# Mutational analysis of a minibinder against futalosine hydrolase

The target was futalosine hydrolase from Chitinophagaceae.

Target sequence: MHILLIAATAFEIQPVIDFLQAPEHPLSGHTVSIQVTGIGSMSTTYYLTKSIREKRPDYVLQAGIGGSFSTHFSPGRVVLVEKEMTGDLGVEENGIFKDLFEMGLQKEGAHATTSKWLVNPHTINWENQGLALVNGVTVNEITTRASRIEQLQQNYGVTVESMEGAAFHFVCLQEGIPFLQIRSISNYVGERDKKAWKMKEAIAALNDQLINIFKTL

Starting binder sequence: MSEEEFEEILEEYSDYYKERVKKIGKDEEKLEAFLEDMSSFALDFGYNKEQLRILREYIKDLFKGN

The two are predicted to dock like this:
């Protein structure tokens, strides 16, 4: 099986890169390719699509850190993202954000890629991993305003914020490739004191989970 | 980010940078890839232009020591 592992930065997945390159850890019968996509939806869409077209994988894994909207999902926790939406594709008028669907510029269609929620139909296969299934939101500008955080939580019920997740879901749904987004919580959304971020813990937990996944193929 | 936060985070991650640069050895292509990856992450993490320059020089100085 050919698996494509993507991340916005190598920094986020370096431990699993080192594991995969070590001669004592061969994955018999499987190959893992790695694509560092860069940060954000634009870079993710371009490099993921290019990689799929150059050599189509059987499965795509996206790994990275993310911000949590919920105290139930604290820093150091690893989650699986069941569905994604774009959080800042729309208009803000009088302090109220409306997405393209609420504006009437896009309608719910029959295809998975024309829905507000970009749903991963394959998350049922991972229920036995003991990881929570959560909803993600993707932004181009990391959310810091308390009113905006509340809107995202209250109006859309999102748990994790990233800058790449919706682009990943969109491309994989469009290409018809099985996929999984894995996020480790580094911080609460809105937290500006970077010392309160648990970056080392989040990266360690993320990579431990990825290594475990690859060991159990 | 503030100078205090930057200095504390740089110290906190110093062992990570040293370990990665040791694995890079004398490979200039791997150094450039590492610098670009860390630059992208640092900007997203909130480093300003001067803090990014300091980080890049720190990593380059570690590489010169190989």
């Amino acid at each position: 099986m050919h698996i494509l592992l993507i991340a916005a930065t190598a920094f986020e997945i370096q431990p699993v890169i080192d594991f995969l390159q070590a001669p004592e850890h061969p994955l018999s019968g499987h190959t893992v390719s790695i694509q560092v996509t860069g940060i954000g939806s634009m870079s993710t869409t371009y490099y993921l699509t290019k990689s799929i077209r150059e050599k189509r994988p059987d499965y795509v894994l996206q790994a990275g850190i993310g911000g949590s909207f919920s105290t139930h999902f604290s820093p150091g926790r690893v989650v699986l993202v069941e569905k994604e939406m774009t959080g800042d594709l729309g208009v803000e008028e009088n302090g109220i954000f409306k997405d393209l669907f609420e504006m009437g510029l896009q309608k719910e269609g029959a295809h998975a890629t024309t829905s507000k929620w970009l749903v991963n139909p394959h998350t049922i296969n991972w229920e036995n991993q003991g990881l929570a299934l959560v909803n993600g939101v993707t932004v181009n500008e990391i959310t810091t305003r308390a009113s905006r955080i509340e809107q995202l939580q209250q109006n859309y019920g999102v748990t994790v914020e990233s800058m790449e997740g919706a682009a990943f879901h969109f491309v994989c749904l469009q290409e018809g490739i099985p996929f999984l987004q894995i996020r480790s919580i580094s911080n609460y959304v809105g937290e500006r004191d970077k010392k309160a971020w648990k970056m080392k813990e989040a990266i360690a937990a993320l990579n431990d989970q990825l290594i475990n996944i690859f060991k159990t193929l | 980010m503030s100078e205090e936060e930057f200095e504390e985070i740089l110290e906190e991650y110093s062992d990570y940078y040293k370990e990665r640069v040791k694995k890079i050895g004398k490979d200039e292509e791997k150094l450039e890839a590492f610098l670009e990856d860390m630059s992208s992450f640092a900007l997203d993490f909130g480093y300003n232009k001067e803090q990014l320059r300091i980080l890049r020089e720190y990593i380059k100085d570690l590489f010169k020591g190989n």

All structures and outcomes described here were computed predictions, and none was measured in a laboratory.

## Side chains of the first two binder helices

The first candidate changed Ser40 to Tyr and Phe45 to Glu in binder helix 2, and its predicted effect was negative. One mutation added a bulky ring, while the other replaced a ring with a charge. Neither this candidate nor the starting design could be placed reliably on the target, so contacts offered no explanation. The starting design remained the reference, the best design so far and the parent of the next candidate.

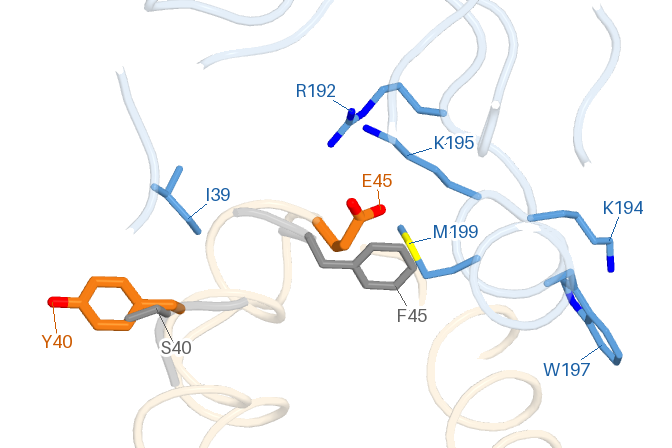
Ser40 to Tyr and Phe45 to Glu with target Ile39, Lys194, Trp197 and Met199, showing old side chains in gray, new ones in orange and target residues in blue. Each close-up shows one of several predicted models, with close polar atoms joined by dashes; the discussion ignores those that don't recur across predictions.

In binder helix 1, Tyr13 to His together with Tyr16 to Asn was predicted to impair binding. Both mutations introduced smaller, more polar side chains, but the binder's position was again too uncertain to assign a structural cause.

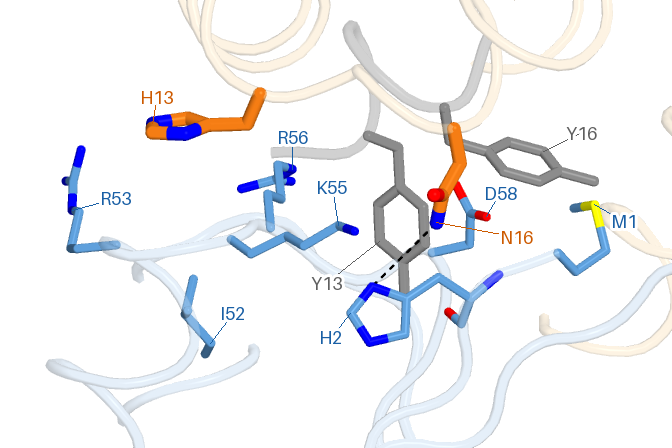
Tyr13 to His and Tyr16 to Asn, with the old binder superimposed on the new pose and target Ile52, Arg53, Lys55 and Arg56 shown.

Mutating binder Tyr13 to Phe alone greatly increased predicted affinity. The binder now adopted a well-defined position, with Phe13 resting against target Phe11 and Lys200. Because only a hydroxyl group was removed, this site probably favored a wholly nonpolar ring beside the target's aromatic ring and lysine hydrocarbon chain. This candidate became the reference.

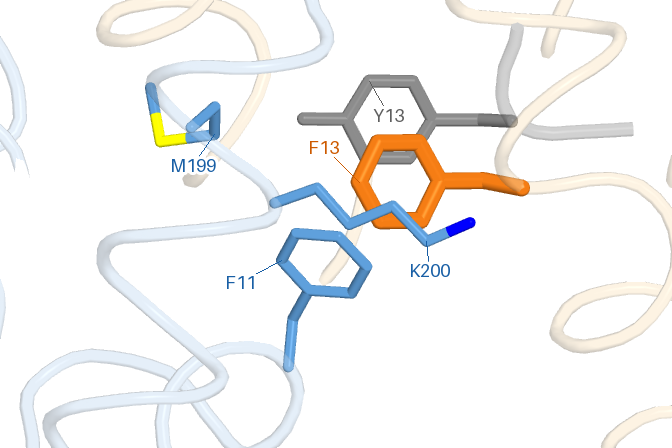
Tyr13 to Phe with target Phe11, Met199 and Lys200.

## The surface around target Phe11

A candidate combining Tyr16 to Phe in helix 1 with Asp37 to Met, Met38 to Val and Asp44 to Gln in helix 2 was predicted to bind much more weakly. In the reference, binder Tyr16 touched target Phe11 and Gln14, Met38 touched target Phe11, and Asp44 lay against target Ile65. Binder Asp37 sat on target Thr9 and Ala10 and hydrogen-bonded to the backbone of Ala10 and Phe11. The candidate had no reliable placement. Methionine is a poor substitute for a carboxylate as a hydrogen-bond acceptor, which may have contributed, although no mutation was isolated.

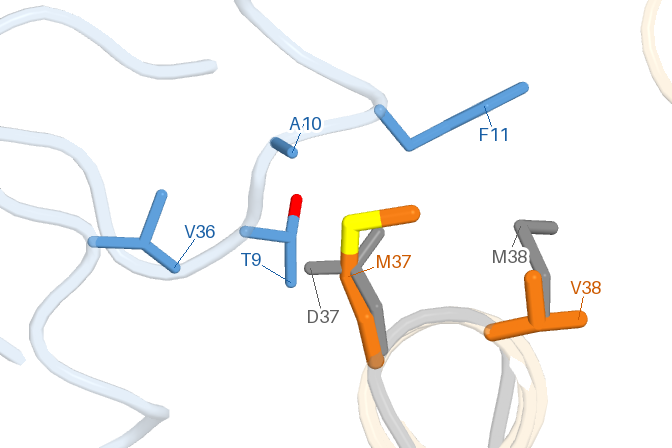
Asp37 to Met and Met38 to Val, superimposed on the reference pose, with target Thr9, Ala10, Phe11 and Val36.

Pairing Phe13 to Tyr with Arg20 to Gln in binder helix 1 had a strongly negative predicted effect. Phe13 had contacted target Phe11 and Lys200, and Arg20 had leaned on target Gln14, but the candidate no longer docked in a definite way. The restored hydroxyl was the likelier cause, since the starting design also carried Tyr13 and was similarly unsettled.

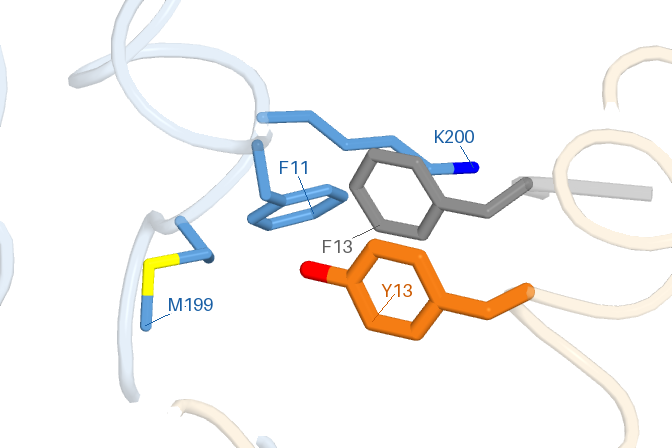
Phe13 to Tyr with target Phe11, Met199 and Lys200.

With Asp37 to Thr and Phe41 to Lys in binder helix 2, predicted affinity decreased sharply. Phe41 had been nestled among target Thr9, Phe11, Glu12, Ile65 and Met199, and no dependable arrangement emerged after the mutations. Burying a lysine charge in this partly hydrophobic site would probably be costly, even near target Glu12. Threonine may also have failed to reproduce the hydrogen bonds from Asp37 to the target backbone.

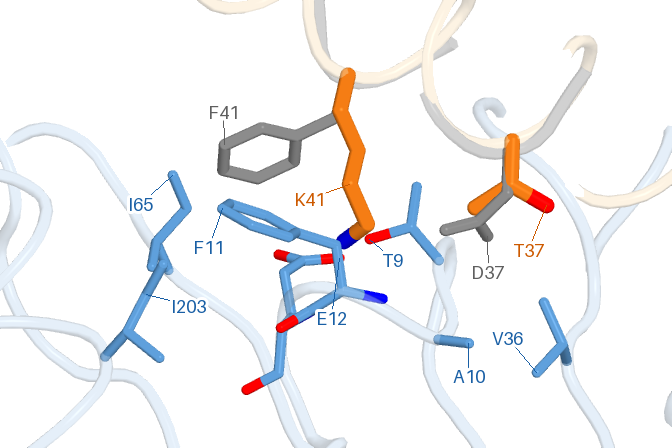
Asp37 to Thr and Phe41 to Lys, superimposed on the reference pose, with target Thr9, Ala10, Phe11, Glu12 and Ile65.

The single binder mutation Tyr16 to Trp was predicted to impair binding severely. Tyrosine had fitted against target Phe11 and Gln14, whereas the tryptophan variant could not be positioned with confidence. The larger ring may not have fitted there, or the tyrosine hydroxyl may have mattered.

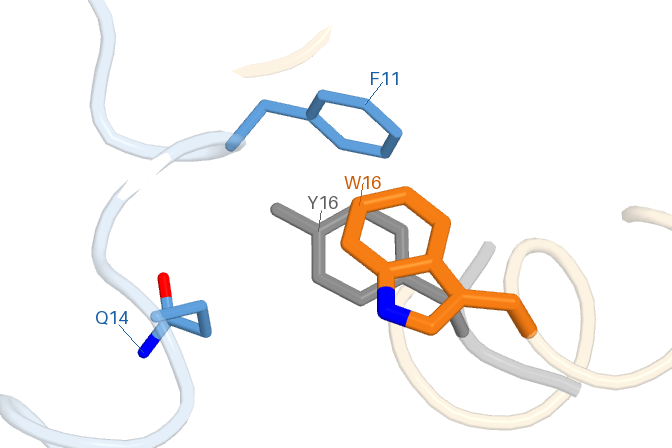
Tyr16 to Trp with target Phe11 and Gln14.

The next candidate carried Glu5 to Gln, Phe13 to Leu, Tyr16 to Phe and Phe41 to Asn, and the predicted effect was strongly negative. Binder Glu5 had been close to the like charge of target Asp193, while the mutated aromatic residues had all touched target Phe11. The binding mode became uncertain, plausibly because this aromatic cluster was disrupted, but the individual contributions could not be separated.

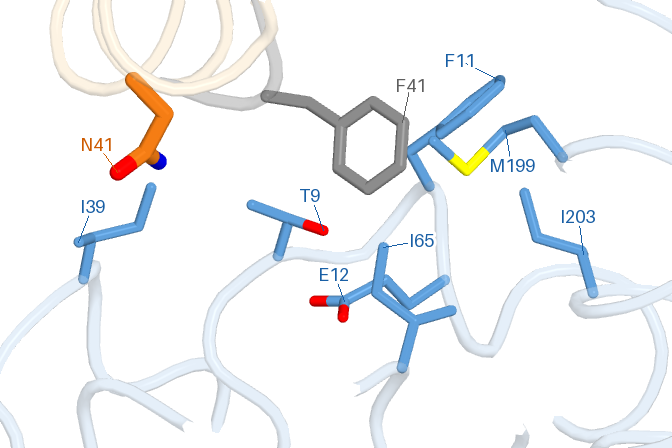
Phe41 to Asn, superimposed on the reference pose, with target Thr9, Phe11, Glu12, Ile65 and Met199.

## The regions near target Asp193 and Ile65

Changing Glu5 to Arg, near the start of binder helix 1, greatly decreased predicted affinity. A positive charge might have been expected to turn repulsion from target Asp193 into attraction, yet the binder lost its defined position. The known contact did not explain this, although the neighboring target Lys194 and Lys195 may have disfavored a long cationic side chain.

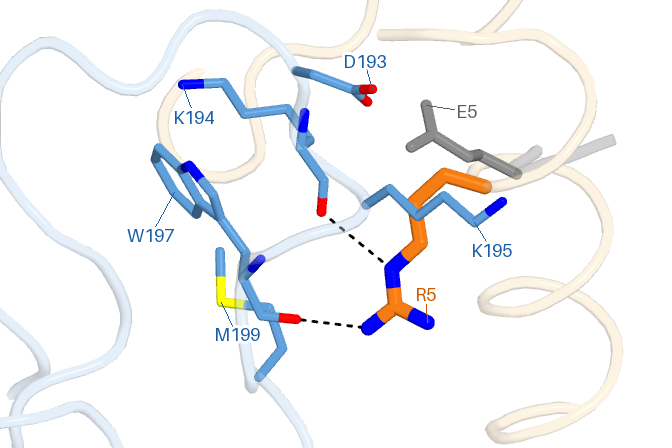
Glu5 to Arg with target Asp193, Lys194 and Lys195.

A candidate with Arg20 to Gln in helix 1 and Ser40 to Ala, Ala42 to Ser and Asp44 to Trp in helix 2 was predicted to bind more tightly. Binder Gln20 still touched target Gln14, Ala40 still touched target Ile39, and position 42 made no persistent contact in either form.

The contacts changed most at binder position 44. Aspartate had lain on target Ile65 close to the like charge of Glu12, whereas tryptophan reached target Ile65 and Ile142 and formed a backbone hydrogen bond with target Lys194. Exchanging repulsion for hydrophobic packing was a plausible benefit, though it was not tested alone. All four mutations passed into the new reference.

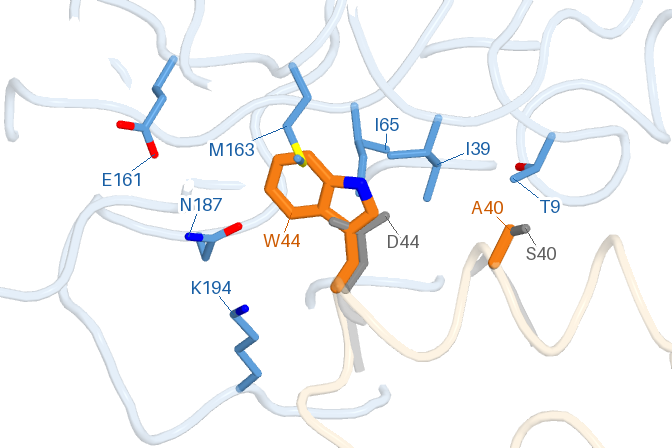
Asp44 to Trp and Ser40 to Ala with target Ile39, Ile65, Met163, Asn187 and Lys194.

Together, Glu5 to Ser, Val21 to Ala, Phe41 to Leu and Phe45 to Leu were predicted to weaken binding greatly. Binder Glu5 had remained near target Asp193, and Val21 had no lasting contact with the target. Binder Phe41 and Phe45 had both pressed against target Phe11 and Met199. No convincing complex was obtained, suggesting that leucine, though hydrophobic, might not replace the broad, flat rings. The helix 1 mutations could also have contributed.

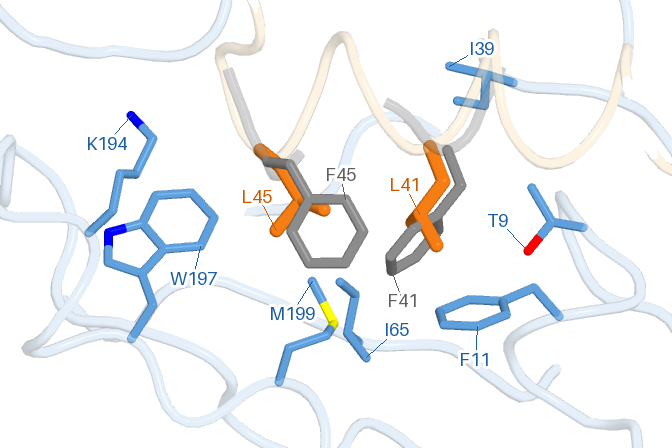
Phe41 to Leu and Phe45 to Leu with target Phe11, Ile65, Trp197 and Met199.

Predicted affinity increased greatly with Glu5 to Asp in helix 1 and Met38 to Gln in helix 2. Binder Asp5 was still near target Asp193, but it now lay against target Lys194, hydrogen-bonded to that residue's backbone and formed a salt bridge with target Lys195. Binder Gln38 kept the contact that methionine had made with target Phe11.

Elsewhere, binder Met1 and Ile9 gained contacts with target Lys194, and binder Glu4 paired with target Lys195. Binder Glu12 lost its contact with target Ala196 and its salt bridge to target Lys200. The shorter acid may have let the start of helix 1 settle against the target loop, although a contribution from Gln38 could not be excluded. Both mutations were carried forward in the reference.

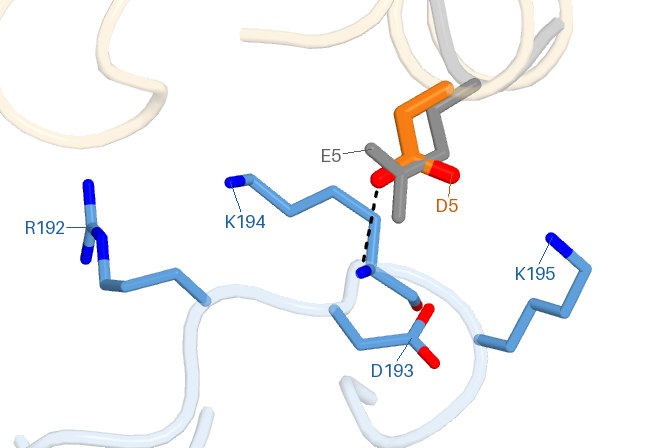
Glu5 to Asp with target Arg192, Asp193, Lys194 and Lys195.

The predicted effect of Asp5 to Asn with Lys23 to Met, both in binder helix 1, was negative. Asn5 still touched target Lys194 but lacked the hydrogen bond to its backbone and the salt bridge to target Lys195. Met23 only grazed target Asp18, with which Lys23 had formed a salt bridge. Charge pairing therefore seemed useful at one or both ends of the helix.

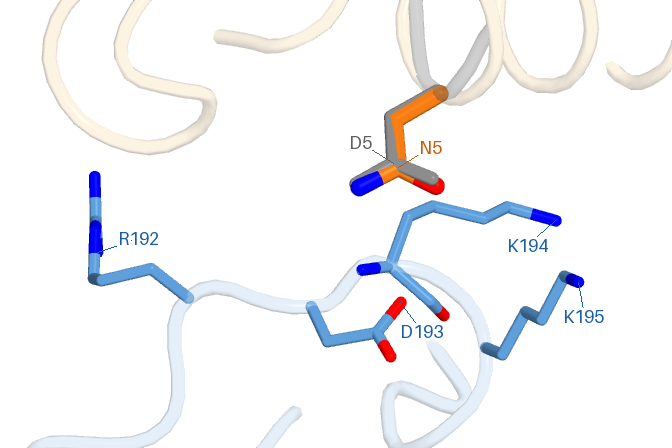
Asp5 to Asn with target Arg192, Asp193, Lys194 and Lys195.

## The aromatic face of binder helix 2

A candidate bearing Glu4 to Val, Ile9 to Phe, Phe41 to Leu and Phe45 to Tyr was predicted to bind far more weakly. Binder Glu4 had paired with target Lys195, Ile9 had touched target Lys194, and both phenylalanines had covered target Phe11 and Met199. The candidate's orientation was unresolved. Possible causes included the lost charge, added bulk beside the loop, the missing ring at position 41 and a new hydroxyl on a nonpolar surface.

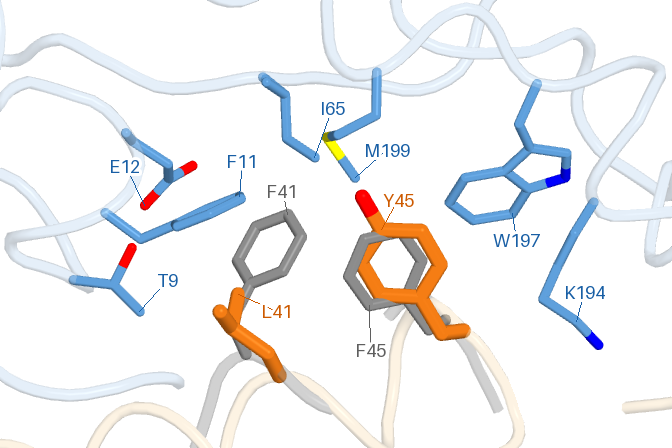
Phe41 to Leu and Phe45 to Tyr with target Phe11, Ile65, Lys194 and Met199.

Combining Asp5 to Tyr, Phe41 to Ile, Trp44 to Thr and Phe45 to Trp caused a large decrease in predicted affinity. In the current reference, binder Trp44 lay against target Ile65, Gly66, Ile142 and Trp197, hydrogen-bonded to target Ser186 and Asn187, and made a backbone hydrogen bond with target Arg192. Threonine was probably too small to fill this site. However, the candidate also removed the acid facing target Lys195 and altered both helix 2 rings on target Phe11, so its lack of a trustworthy placement could not be traced to one mutation.

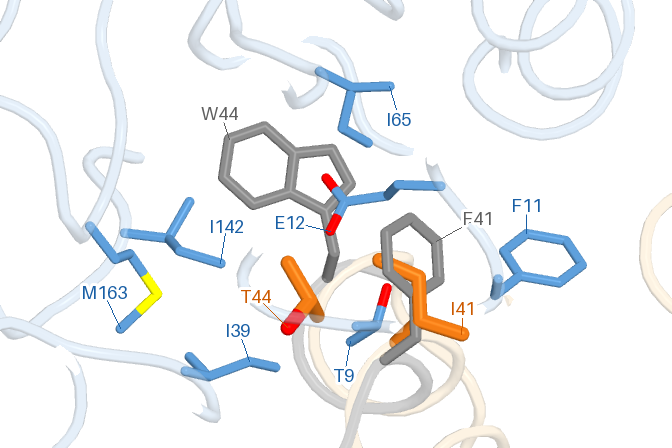
Trp44 to Thr and Phe41 to Ile with target Phe11, Ile39, Ile65, Ile142 and Met163.

Mutating binder Gln20 to Arg and Trp44 to Leu was predicted to impair binding greatly. Arg20 kept the contact with target Gln14 and added a salt bridge to target Asp18. Leu44 touched target Ile39, Ile142 and Met163, but it lost the hydrogen bonds of Trp44 and the packing against target Ile65, Gly66 and Trp197.

Although binder Ile9 gained a contact with target Ala196, the start of helix 1 loosened. Binder Met1 left target Lys194, Glu4 lost its salt bridge to target Lys195, and Asp5 lost its hydrogen bond to the target backbone. These changes pointed to the loss of tryptophan as the likelier cause, and the reference was retained.

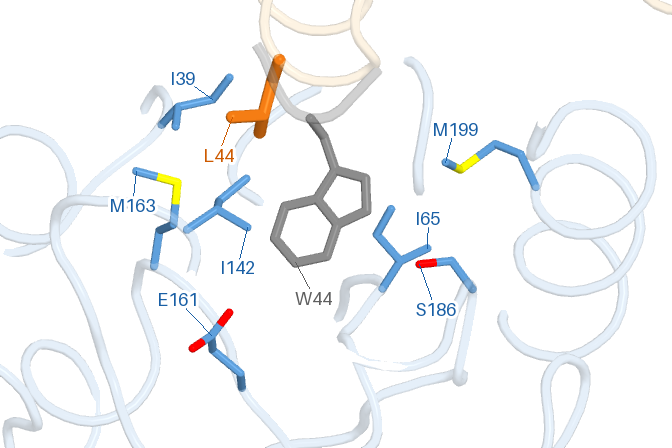
Trp44 to Leu with target Ile39, Ile65, Ile142, Met163 and Ser186.

## The whole interface

The best design was the candidate that introduced Asp5 and Gln38, and it was predicted to bind far more tightly than the starting design, with a confidently modelled interface. In all, it carried Glu5 to Asp, Tyr13 to Phe, Arg20 to Gln, Met38 to Gln, Ser40 to Ala, Ala42 to Ser and Asp44 to Trp.

Final binder sequence: MSEEDFEEILEEFSDYYKEQVKKIGKDEEKLEAFLEDQSAFSLWFGYNKEQLRILREYIKDLFKGN

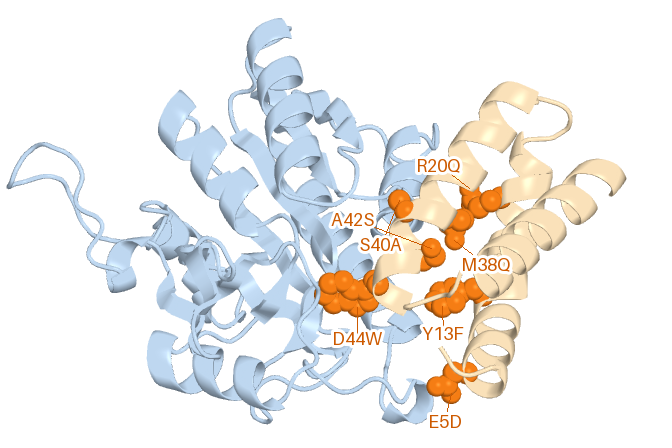
The final complex, with the target in pale blue, the binder in pale orange and side chains that differ from the start as orange spheres.

The predictions favored an aromatic cluster around target Phe11, formed by binder Phe13, Tyr16, Phe41 and Phe45, with Asp37 accepting hydrogen bonds from the adjacent target backbone. Beside this cluster they favored tryptophan at binder position 44, which combined hydrophobic packing with hydrogen bonding. The preferred polar contacts came from a short acid at binder position 5, supported by Glu4, against the target's Lys194 and Lys195 loop, and from binder Lys23 opposite target Asp18.

Single mutations argued against tyrosine at binder position 13, tryptophan at 16 and arginine at 5. With less certainty, combined mutations argued against replacing Asp37, Phe41 or Phe45, shrinking Trp44, or neutralizing Asp5 and Lys23. Overall, the predictions favored a close match of side-chain shape and polarity, and a nearby opposite charge or a generically hydrophobic replacement was not enough.